# Designing a minibinder against a Lactobacillus restriction subunit

The starting design is a 70-residue helical minibinder that lays its second and third helices against subunit S of a Lactobacillus restriction endonuclease, or possibly one domain of it.

Target sequence: MKLLVKKLNVVNDKILLNEQINDNLFKLAKIHFDRQLDSENIKFSQISTIQNEYAFKSKEYVDTNELMILRTKNINDNHLFSKNDVVYISKELFDEYKKFSFSAFDTVLVMVGASIGKTGFVTSNMTPSLQNQNMWRFRPKMSNIPGLLIFQYVNYINKHIIGSATGSARSFYRKNCLVNLKFHV

Starting binder sequence: GKKNSEKKLKELKELVKKMGIDPNANEILKEMISIFKKINPEAYEEVLEEVLKLFKKNEKKFEKIKEKEK

This is the structural model for those sequences.
Amino acid sequence: MKLLVKKLNVVNDKILLNEQINDNLFKLAKIHFDRQLDSENIKFSQISTIQNEYAFKSKEYVDTNELMILRTKNINDNHLFSKNDVVYISKELFDEYKKFSFSAFDTVLVMVGASIGKTGFVTSNMTPSLQNQNMWRFRPKMSNIPGLLIFQYVNYINKHIIGSATGSARSFYRKNCLVNLKFHV
Amino acid sequence: GKKNSEKKLKELKELVKKMGIDPNANEILKEMISIFKKINPEAYEEVLEEVLKLFKKNEKKFEKIKEKEK
């Protein structure tokens, strides 16, 4: 038995278990979100900002590994971002385009391409970073609204309302989007 | 009530630390708890119990993986 192979298998098992935990946490949040969908109507634009994208060109990429640009390809199948193939930008350009910066607990929706409708949730290890093309960023407008709640709303609206209708997702999120929500604040 | 929820949250935090789970899972967990604490306090204790059961179940899986290391 090779000790190195056994150690790699244990690491792989831990990675898979952590992925299962993340998936289960998202599922638990969804179950309880679904239970809370009831009579009070709130326009989605009242609880979330929407930031459209900026298209960085590859000539703007740099070799440093600190200030990331997150692209749609970096969203994995469990809604989390991967640093695999992440590209970087200079501090000067980062500061110039700071309005496109991610914060922890931002939600991403892919608006264009083969993965249209895919959603991502930004964790703090994926910051500092900038939003790139083909995605919109959603962020709570109020400090008492958790980012994960916005994530649940985006997935619900995307799956149940936009997925069954024709029209631009951009227009839908900016119009009178009626979503039943109970606030206790 | 509120004292029971604080005890359960403390137990959960200690279990999460003991398991050494991924930092992303910890952040997702905190966000989920914040939803129920602020948005739906009526379900808060139920959610804490469900989350605690989830982590206890996965702790057993983690211990099984650790035994394979030997």
């Amino acid at each position: 038995m090779k000790l190195l192979v056994k150690k790699l298998n244990v690491v792989n098992d831990k990675i898979l278990l952590n992925e299962q935990i993340n998936d289960n946490l998202f599922k638990l949040a969804k179950i309880h979100f679904d239970r809370q969908l009831d009579s009070e109507n709130i326009k989605f634009s009242q609880i979330s900002t929407i930031q459209n994208e900026y298209a960085f060109k590859s000539k703007e990429y740099v070799d440093t590994n600190e200030l990331m640009i997150l692209r749609t390809k970096n969203i994995n199948d469990n809604h989390l971002f991967s640093k695999n193939d992440v590209v970087y930008i200079s501090k000067e350009l980062f500061d110039e385009y700071k309005k496109f910066s991610f914060s922890a607990f931002d939600t991403v929706l892919v608006m264009v391409g083969a993965s249209i409708g895919k959603t991502g949730f930004v964790t703090s290890n994926m910051t500092p970073s900038l939003q790139n093309q083909n995605m919109w960023r959603f962020r709570p407008k109020m400090s008492n609204i958790p980012g994960l709640l916005i994530f649940q709303y985006v997935n619900y609206i995307n799956k149940h309302i936009i997925g069954s209708a024709t029209g631009s997702a951009r227009s839908f999120y900016r119009k009178n989007c009626l979503v039943n929500l109970k606030f206790h604040v | 009530g509120k004292k029971n929820s604080e005890k359960k949250l403390k137990e959960l935090k200690e279990l999460v630390k003991k398991m050494g789970i991924d930092p992303n899972a910890n952040e997702i967990l905190k966000e989920m708890i914040s939803i129920f604490k602020k948005i739906n306090p009526e379900a808060y204790e139920e959610v804490l119990e469900e989350v605690l059961k989830l982590f206890k179940k996965n702790e057993k899986k983690f211990e099984k993986i650790k035994e394979k290391e030997k």

The binder's second helix sits between a helical stretch of the target, around Leu25 and Ala29, and a patch that includes Phe105, Ser124 and Leu148. Its third helix runs along the target from His32 toward Val10. All structures here, and all verdicts on whether binding rises, falls or holds, are computed rather than measured.

## 1. Binder position 31

What happens with glutamine in place of Glu31? The glutamate rests against the target's Phe105, Pro146 and Leu148 and hydrogen-bonds to the backbone of Gly147 and Leu148.

Predicted affinity rises sharply, and this becomes the best design so far. Glutamine gives up Pro146 but keeps the other contacts, while the binder's Met32 gains Leu148. A neutral amide probably makes the same hydrogen bonds without the cost of burying a charge among nonpolar groups.

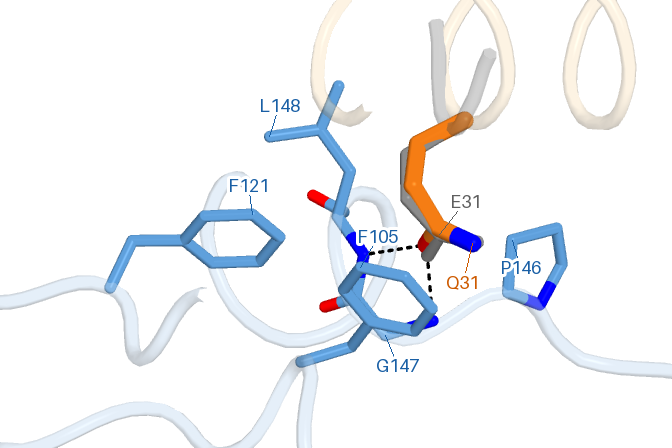
Glutamine in place of binder Glu31 near Phe105, Pro146, Gly147 and Leu148, with the old side chain gray, the new one orange and target residues blue. Only one of the repeated predictions is pictured each time, with dashes for its possible hydrogen bonds; the text follows the consensus of the predictions, so the two can differ.

## 2. Binder positions 41 and 50

How does the binder fare with glutamate in place of Pro41 and phenylalanine in place of Glu50? In the third helix, Pro41 touches the target's His184, while Glu50 lies against Leu28 and hydrogen-bonds to His32.

The design is far less likely to bind, by the model, and is set aside. Glu41 finds no lasting partner, and Phe50 keeps Leu28 but cannot make the hydrogen bond. Losing that bond or the proline's rigidity could be costly, though the two effects cannot be separated.

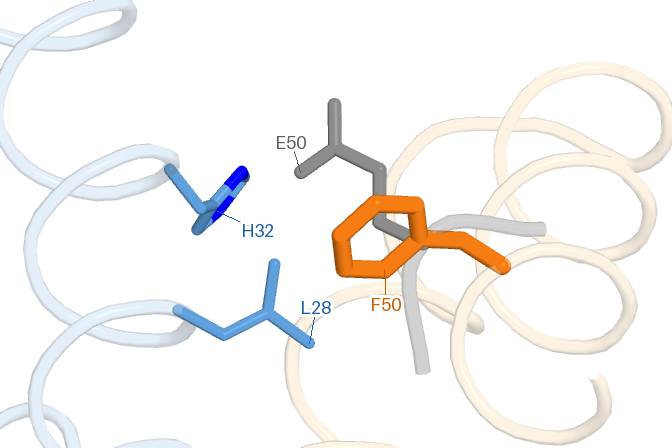
Phenylalanine in place of binder Glu50, with the target's Leu28 and His32.

## 3. Binder position 21

What does methionine in place of Ile21 do? This binder loop residue only grazes the target's Asn18.

The modelled interface deteriorates greatly, so isoleucine stays. Methionine makes no stable contact with the target, and the binder's Phe55 loses the target's Leu25. These small shifts do not explain so large a drop. A branched side chain may help hold the loop's shape.

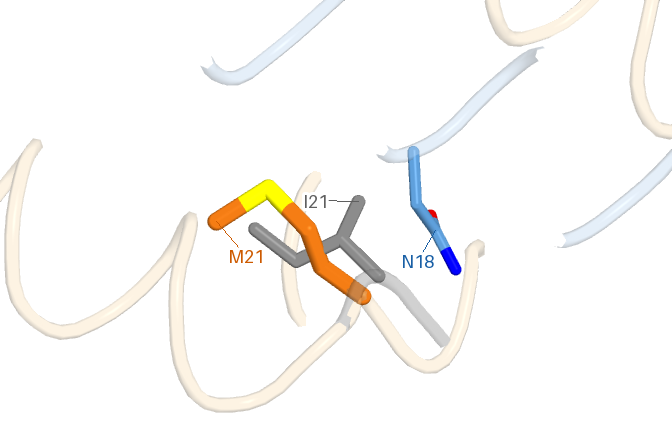
Methionine in place of binder Ile21, with the target's Asn18.

## 4. Binder position 27

What follows from tyrosine in place of Glu27? From the second helix, the glutamate leans on the target's Phe105 and Ser124, with hydrogen bonding to Ser124 that includes its backbone.

The design is predicted to bind much more weakly and is dropped. Tyrosine adds contact with Thr123 and still bonds to Ser124, but no longer to its backbone. The compact carboxylate seems to fit this loop in a way a bulky ring cannot.

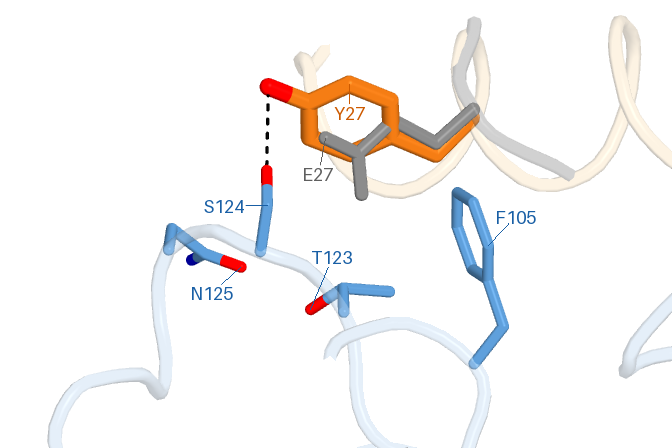
Tyrosine in place of binder Glu27, with the target's Phe105, Thr123, Ser124 and Asn125.

## 5. Binder positions 36 and 69

What about threonine in place of Phe36 and proline in place of Glu69? Phe36 lies against the target's His32. Glu69, near the binder's end, touches Val10 and forms a salt bridge with Lys14.

The pair is inferior by the score and is not kept. Thr36 has no consistent contact, Pro69 just brushes Lys6, and the binder's Met32 loses the target's Leu25, Leu28 and Leu148. Removing the ring may loosen central packing, and proline may fray the helix end, but neither cause is isolated.

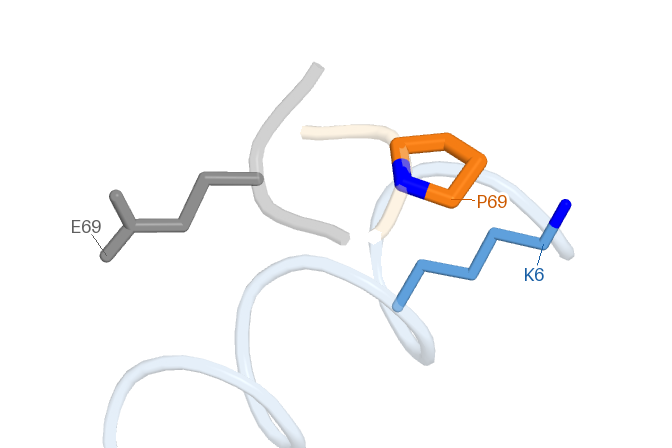
Proline in place of binder Glu69 near the target's Lys6, with the old binder laid onto the new pose.

## 6. Binder positions 46 and 65

What is the effect of lysine in place of Glu46 and leucine in place of Ile65? Glu46 touches the target's His32 and pairs with Arg35, while Ile65 meets Asp13, Lys14 and Leu17.

Predicted affinity falls, and neither mutation is retained. Lys46 loses the salt bridge and hardly reaches His32. Leu65 loses Leu17, and the binder's Lys68 no longer pairs with Asp13. A positive charge near Arg35 is a plausible cause, although the leucine may contribute.

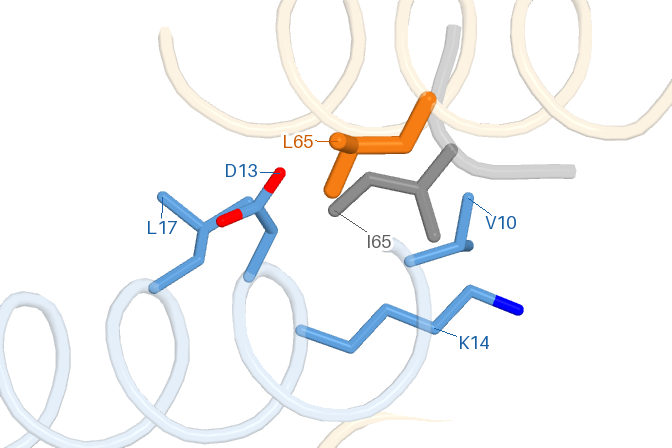
Leucine in place of binder Ile65, with the target's Val10, Asp13, Lys14 and Leu17.

## 7. Binder positions 35 and 65

How do methionine in place of Ile35 and valine in place of Ile65 change things? Ile35 sits against the target's Pro146, Leu148 and Leu149, and Ile65 against Asp13, Lys14 and Leu17.

The modelled interface improves, making this the best design so far. Met35 trades Pro146 for Ala29 and Gln152, and the binder's Phe36 gains Leu28 and Ala29. Val65 keeps only Lys14, and binder Glu46 loses its salt bridge. Methionine's flexible reach between the target's helices may outweigh these losses, though it is not tested alone.

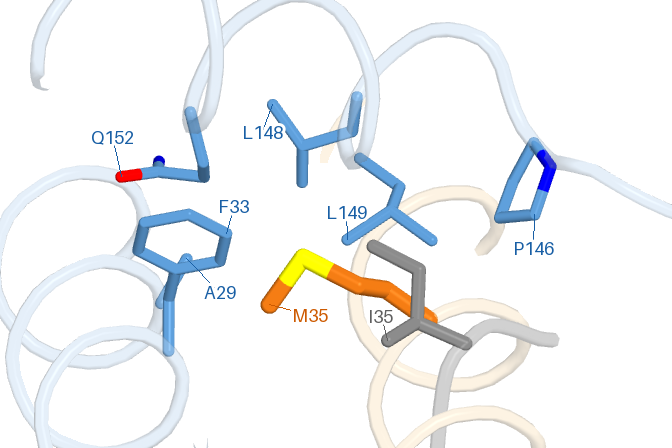
Methionine in place of binder Ile35, with the target's Ala29, Pro146, Leu148, Leu149 and Gln152.

## 8. Binder positions 21 and 25

What comes of valine in place of Ile21 and valine in place of Ala25? The isoleucine skims the target's Asn18. The alanine, early in the second helix, lightly touches the target's Asn18, Ile21, Asn22 and Leu25.

The design is predicted to bind more tightly and becomes the best design so far. Val21 still only skims Asn18, whereas Val25 settles against the target's Asn18 and Ile21. Binder Asn40 also regains a hydrogen bond to Gln36. Val25 plausibly fills space that alanine leaves empty while Val21 preserves the loop's branched side chain, but the credit belongs to the pair.

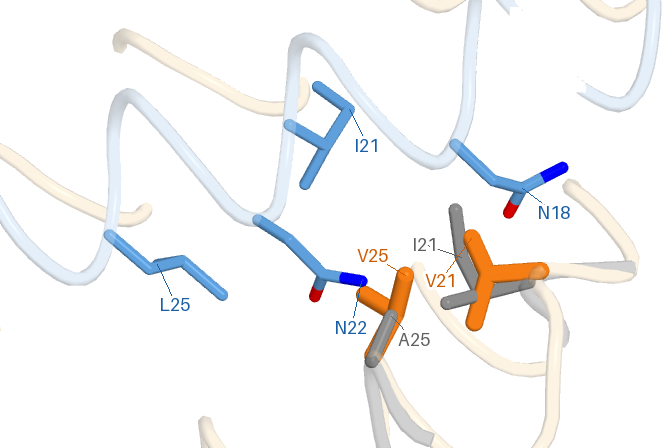
Valine in place of binder Ala25 and Ile21, with the target's Asn18, Ile21, Asn22 and Leu25.

## 9. Binder positions 22 and 69

What happens with asparagine in place of Asp22 and alanine in place of Glu69? Asp22, in a loop, touches the target's Asn18 and makes a backbone hydrogen bond with it. Glu69 meets Val10 and pairs with Lys14.

Predicted affinity is about the same, and neither mutation is carried forward. The binder's Asn22 keeps the aspartate's contacts, as suits a bond made through backbone. Ala69 loses the salt bridge and scarcely touches Val10, suggesting that this peripheral charge pair adds little.

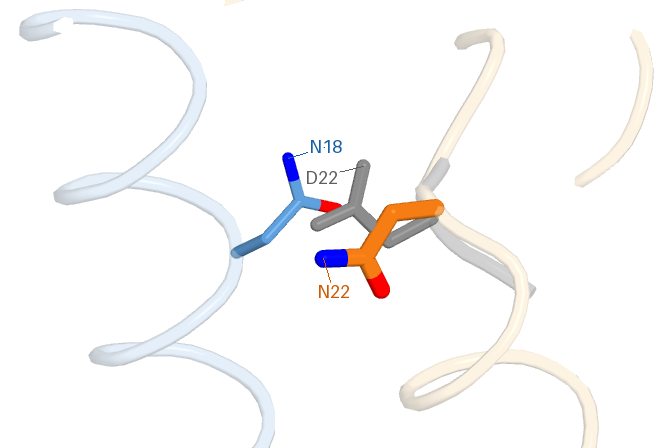
Asparagine in place of binder Asp22, with the target's Asn18.

## 10. Binder position 54

How does isoleucine in place of Leu54 fare? From the third helix, the leucine contacts the target's Ile21, Asn24 and Leu25.

The modelled interface is comparable, and leucine stays. Isoleucine keeps the target's Asn24 but exchanges Ile21 and Leu25 for Leu28. One nonpolar contact apparently substitutes for another along this helix.

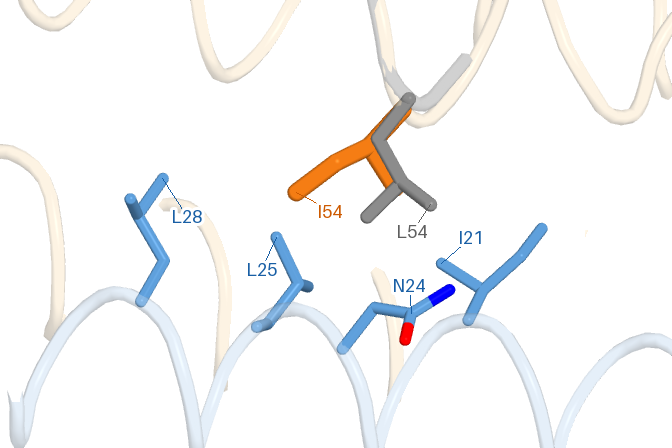
Isoleucine in place of binder Leu54, with the target's Ile21, Asn24, Leu25 and Leu28.

## 11. Binder positions 25 and 32

What about leucine in place of Val25 and isoleucine in place of Met32? Val25 touches the target's Asn18 and Ile21, while Met32 spans Leu25, Leu28, Ala29 and Leu148.

The design is about as likely to bind, by the model, and is not adopted. The new leucine also reaches the target's Asn22 and Leu25, but Ile32 loses Leu28. The mutations may offset each other, or both sites may accept similar nonpolar side chains.

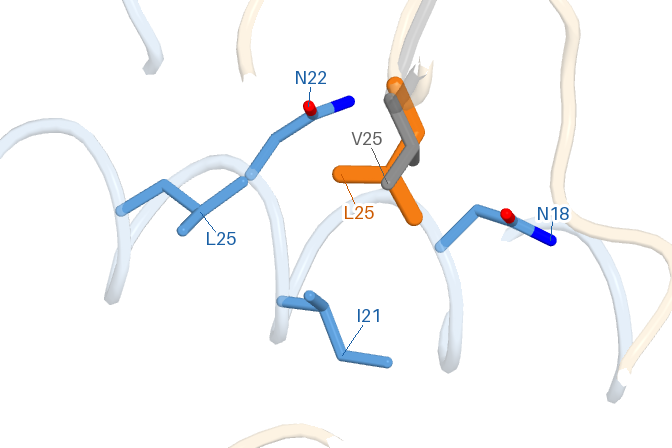
Leucine in place of binder Val25, with the target's Asn18, Ile21, Asn22 and Leu25.

## 12. Binder positions 25 and 68

What do isoleucine in place of Val25 and tryptophan in place of Lys68 bring? Val25 rests on the target's Asn18 and Ile21. Lys68 touches Val10 and forms a salt bridge with Asp13.

Predicted affinity holds roughly steady, so the best design so far stands. Ile25 has the same partners as valine, and Trp68 replaces the salt bridge with contact to Lys6 while keeping Val10. Extra bulk seems to offer little at these sites.

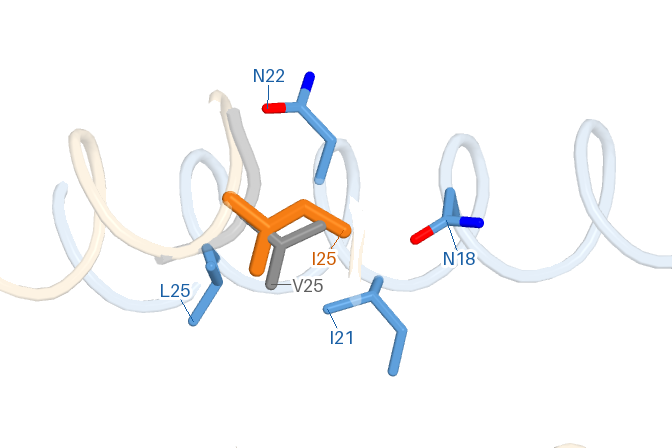
Isoleucine in place of binder Val25, with the target's Asn18, Ile21, Asn22 and Leu25.

## 13. Binder position 62

What results from methionine in place of Phe62? The ring, in the third helix, covers the target's Leu17, Asn18 and Ile21.

The design is level by the score, and phenylalanine remains. Methionine keeps only Leu17, while the binder's Val65 picks up Asp13. Nonpolar cover of Leu17 may be enough here.

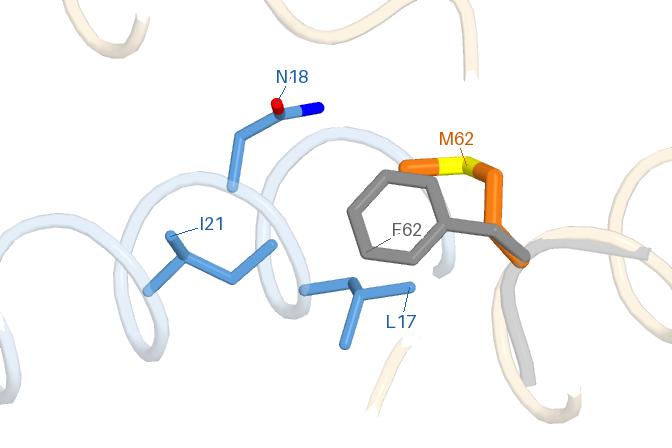
Methionine in place of binder Phe62, with the target's Leu17, Asn18 and Ile21.

## 14. Binder position 24

What is the effect of isoleucine in place of Asn24? This second-helix asparagine touches and hydrogen-bonds to the target's Thr123.

The design is predicted to bind about as tightly, and asparagine is kept. Isoleucine loses the hydrogen bond but lies against Thr123 and Asn125. The added packing may compensate, or the bond may be worth little.

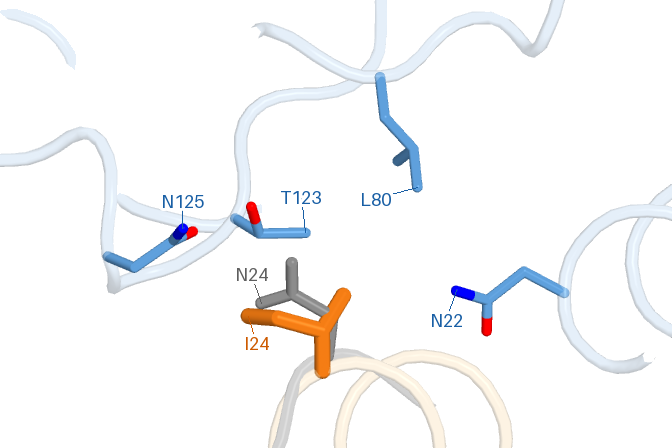
Isoleucine in place of binder Asn24, with the target's Asn22, Leu80, Thr123 and Asn125.

## 15. Binder position 68

What happens with methionine in place of Lys68? The lysine touches the target's Val10 and pairs with Asp13.

Predicted affinity is essentially unchanged, and lysine stays. Methionine retains Val10 without the salt bridge. As with tryptophan, the charge appears dispensable, perhaps because water weakens ion pairs at the edge of an interface.

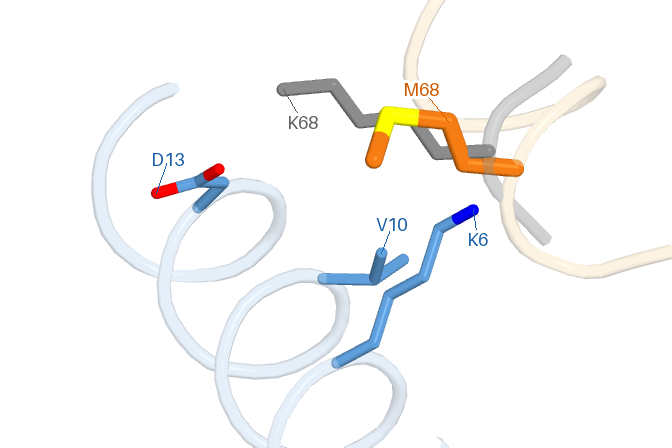
Methionine in place of binder Lys68, with the target's Lys6, Val10 and Asp13.

## What this target wants from a binder

The best design overall is design 8, which carries Val21, Val25, Gln31, Met35 and Val65. It is predicted to bind much more tightly than the start, with a confidently modelled interface.

Final binder sequence: GKKNSEKKLKELKELVKKMGVDPNVNEILKQMISMFKKINPEAYEEVLEEVLKLFKKNEKKFEKVKEKEK

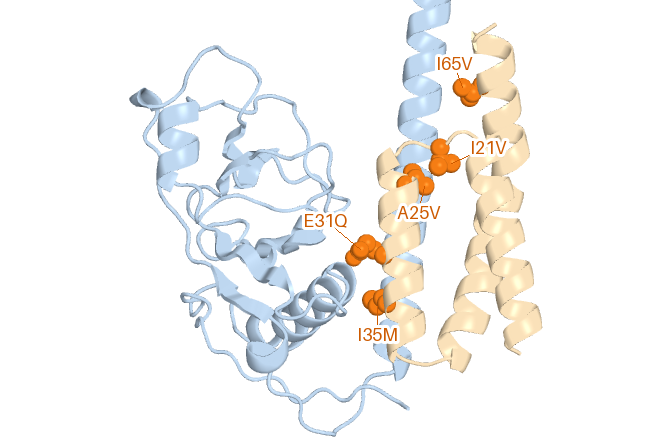
The final complex, with the target pale blue, the binder pale orange and side chains that differ from the start as orange spheres.

The predictions favor precise polar contacts from the binder's second helix: neutral glutamine at 31 for the backbone of the target's Gly147 and Leu148, and glutamate at 27 for Ser124. Around these, binder Ile28, Met32, Phe36 and Ile39 form a nonpolar center. Though supported only by paired mutations, methionine is favored at 35, against the target's Leu148 and Leu149, and a medium aliphatic side chain at 25, against Asn18 and Ile21.

Along the third helix, the predictions favor keeping Glu46 and Glu50 near the target's Arg35 and His32. Binder positions 54 and 62 accept other nonpolar residues, while the hydrogen bond at 24 and the salt bridges at 68 and 69 appear optional.

The clearest things to avoid are tyrosine at binder position 27 and methionine at 21, where valine or isoleucine is preferred. With less certainty about which partner is responsible, the predictions also disfavor Glu41 with Phe50, Thr36 with Pro69, and Lys46 with Leu65.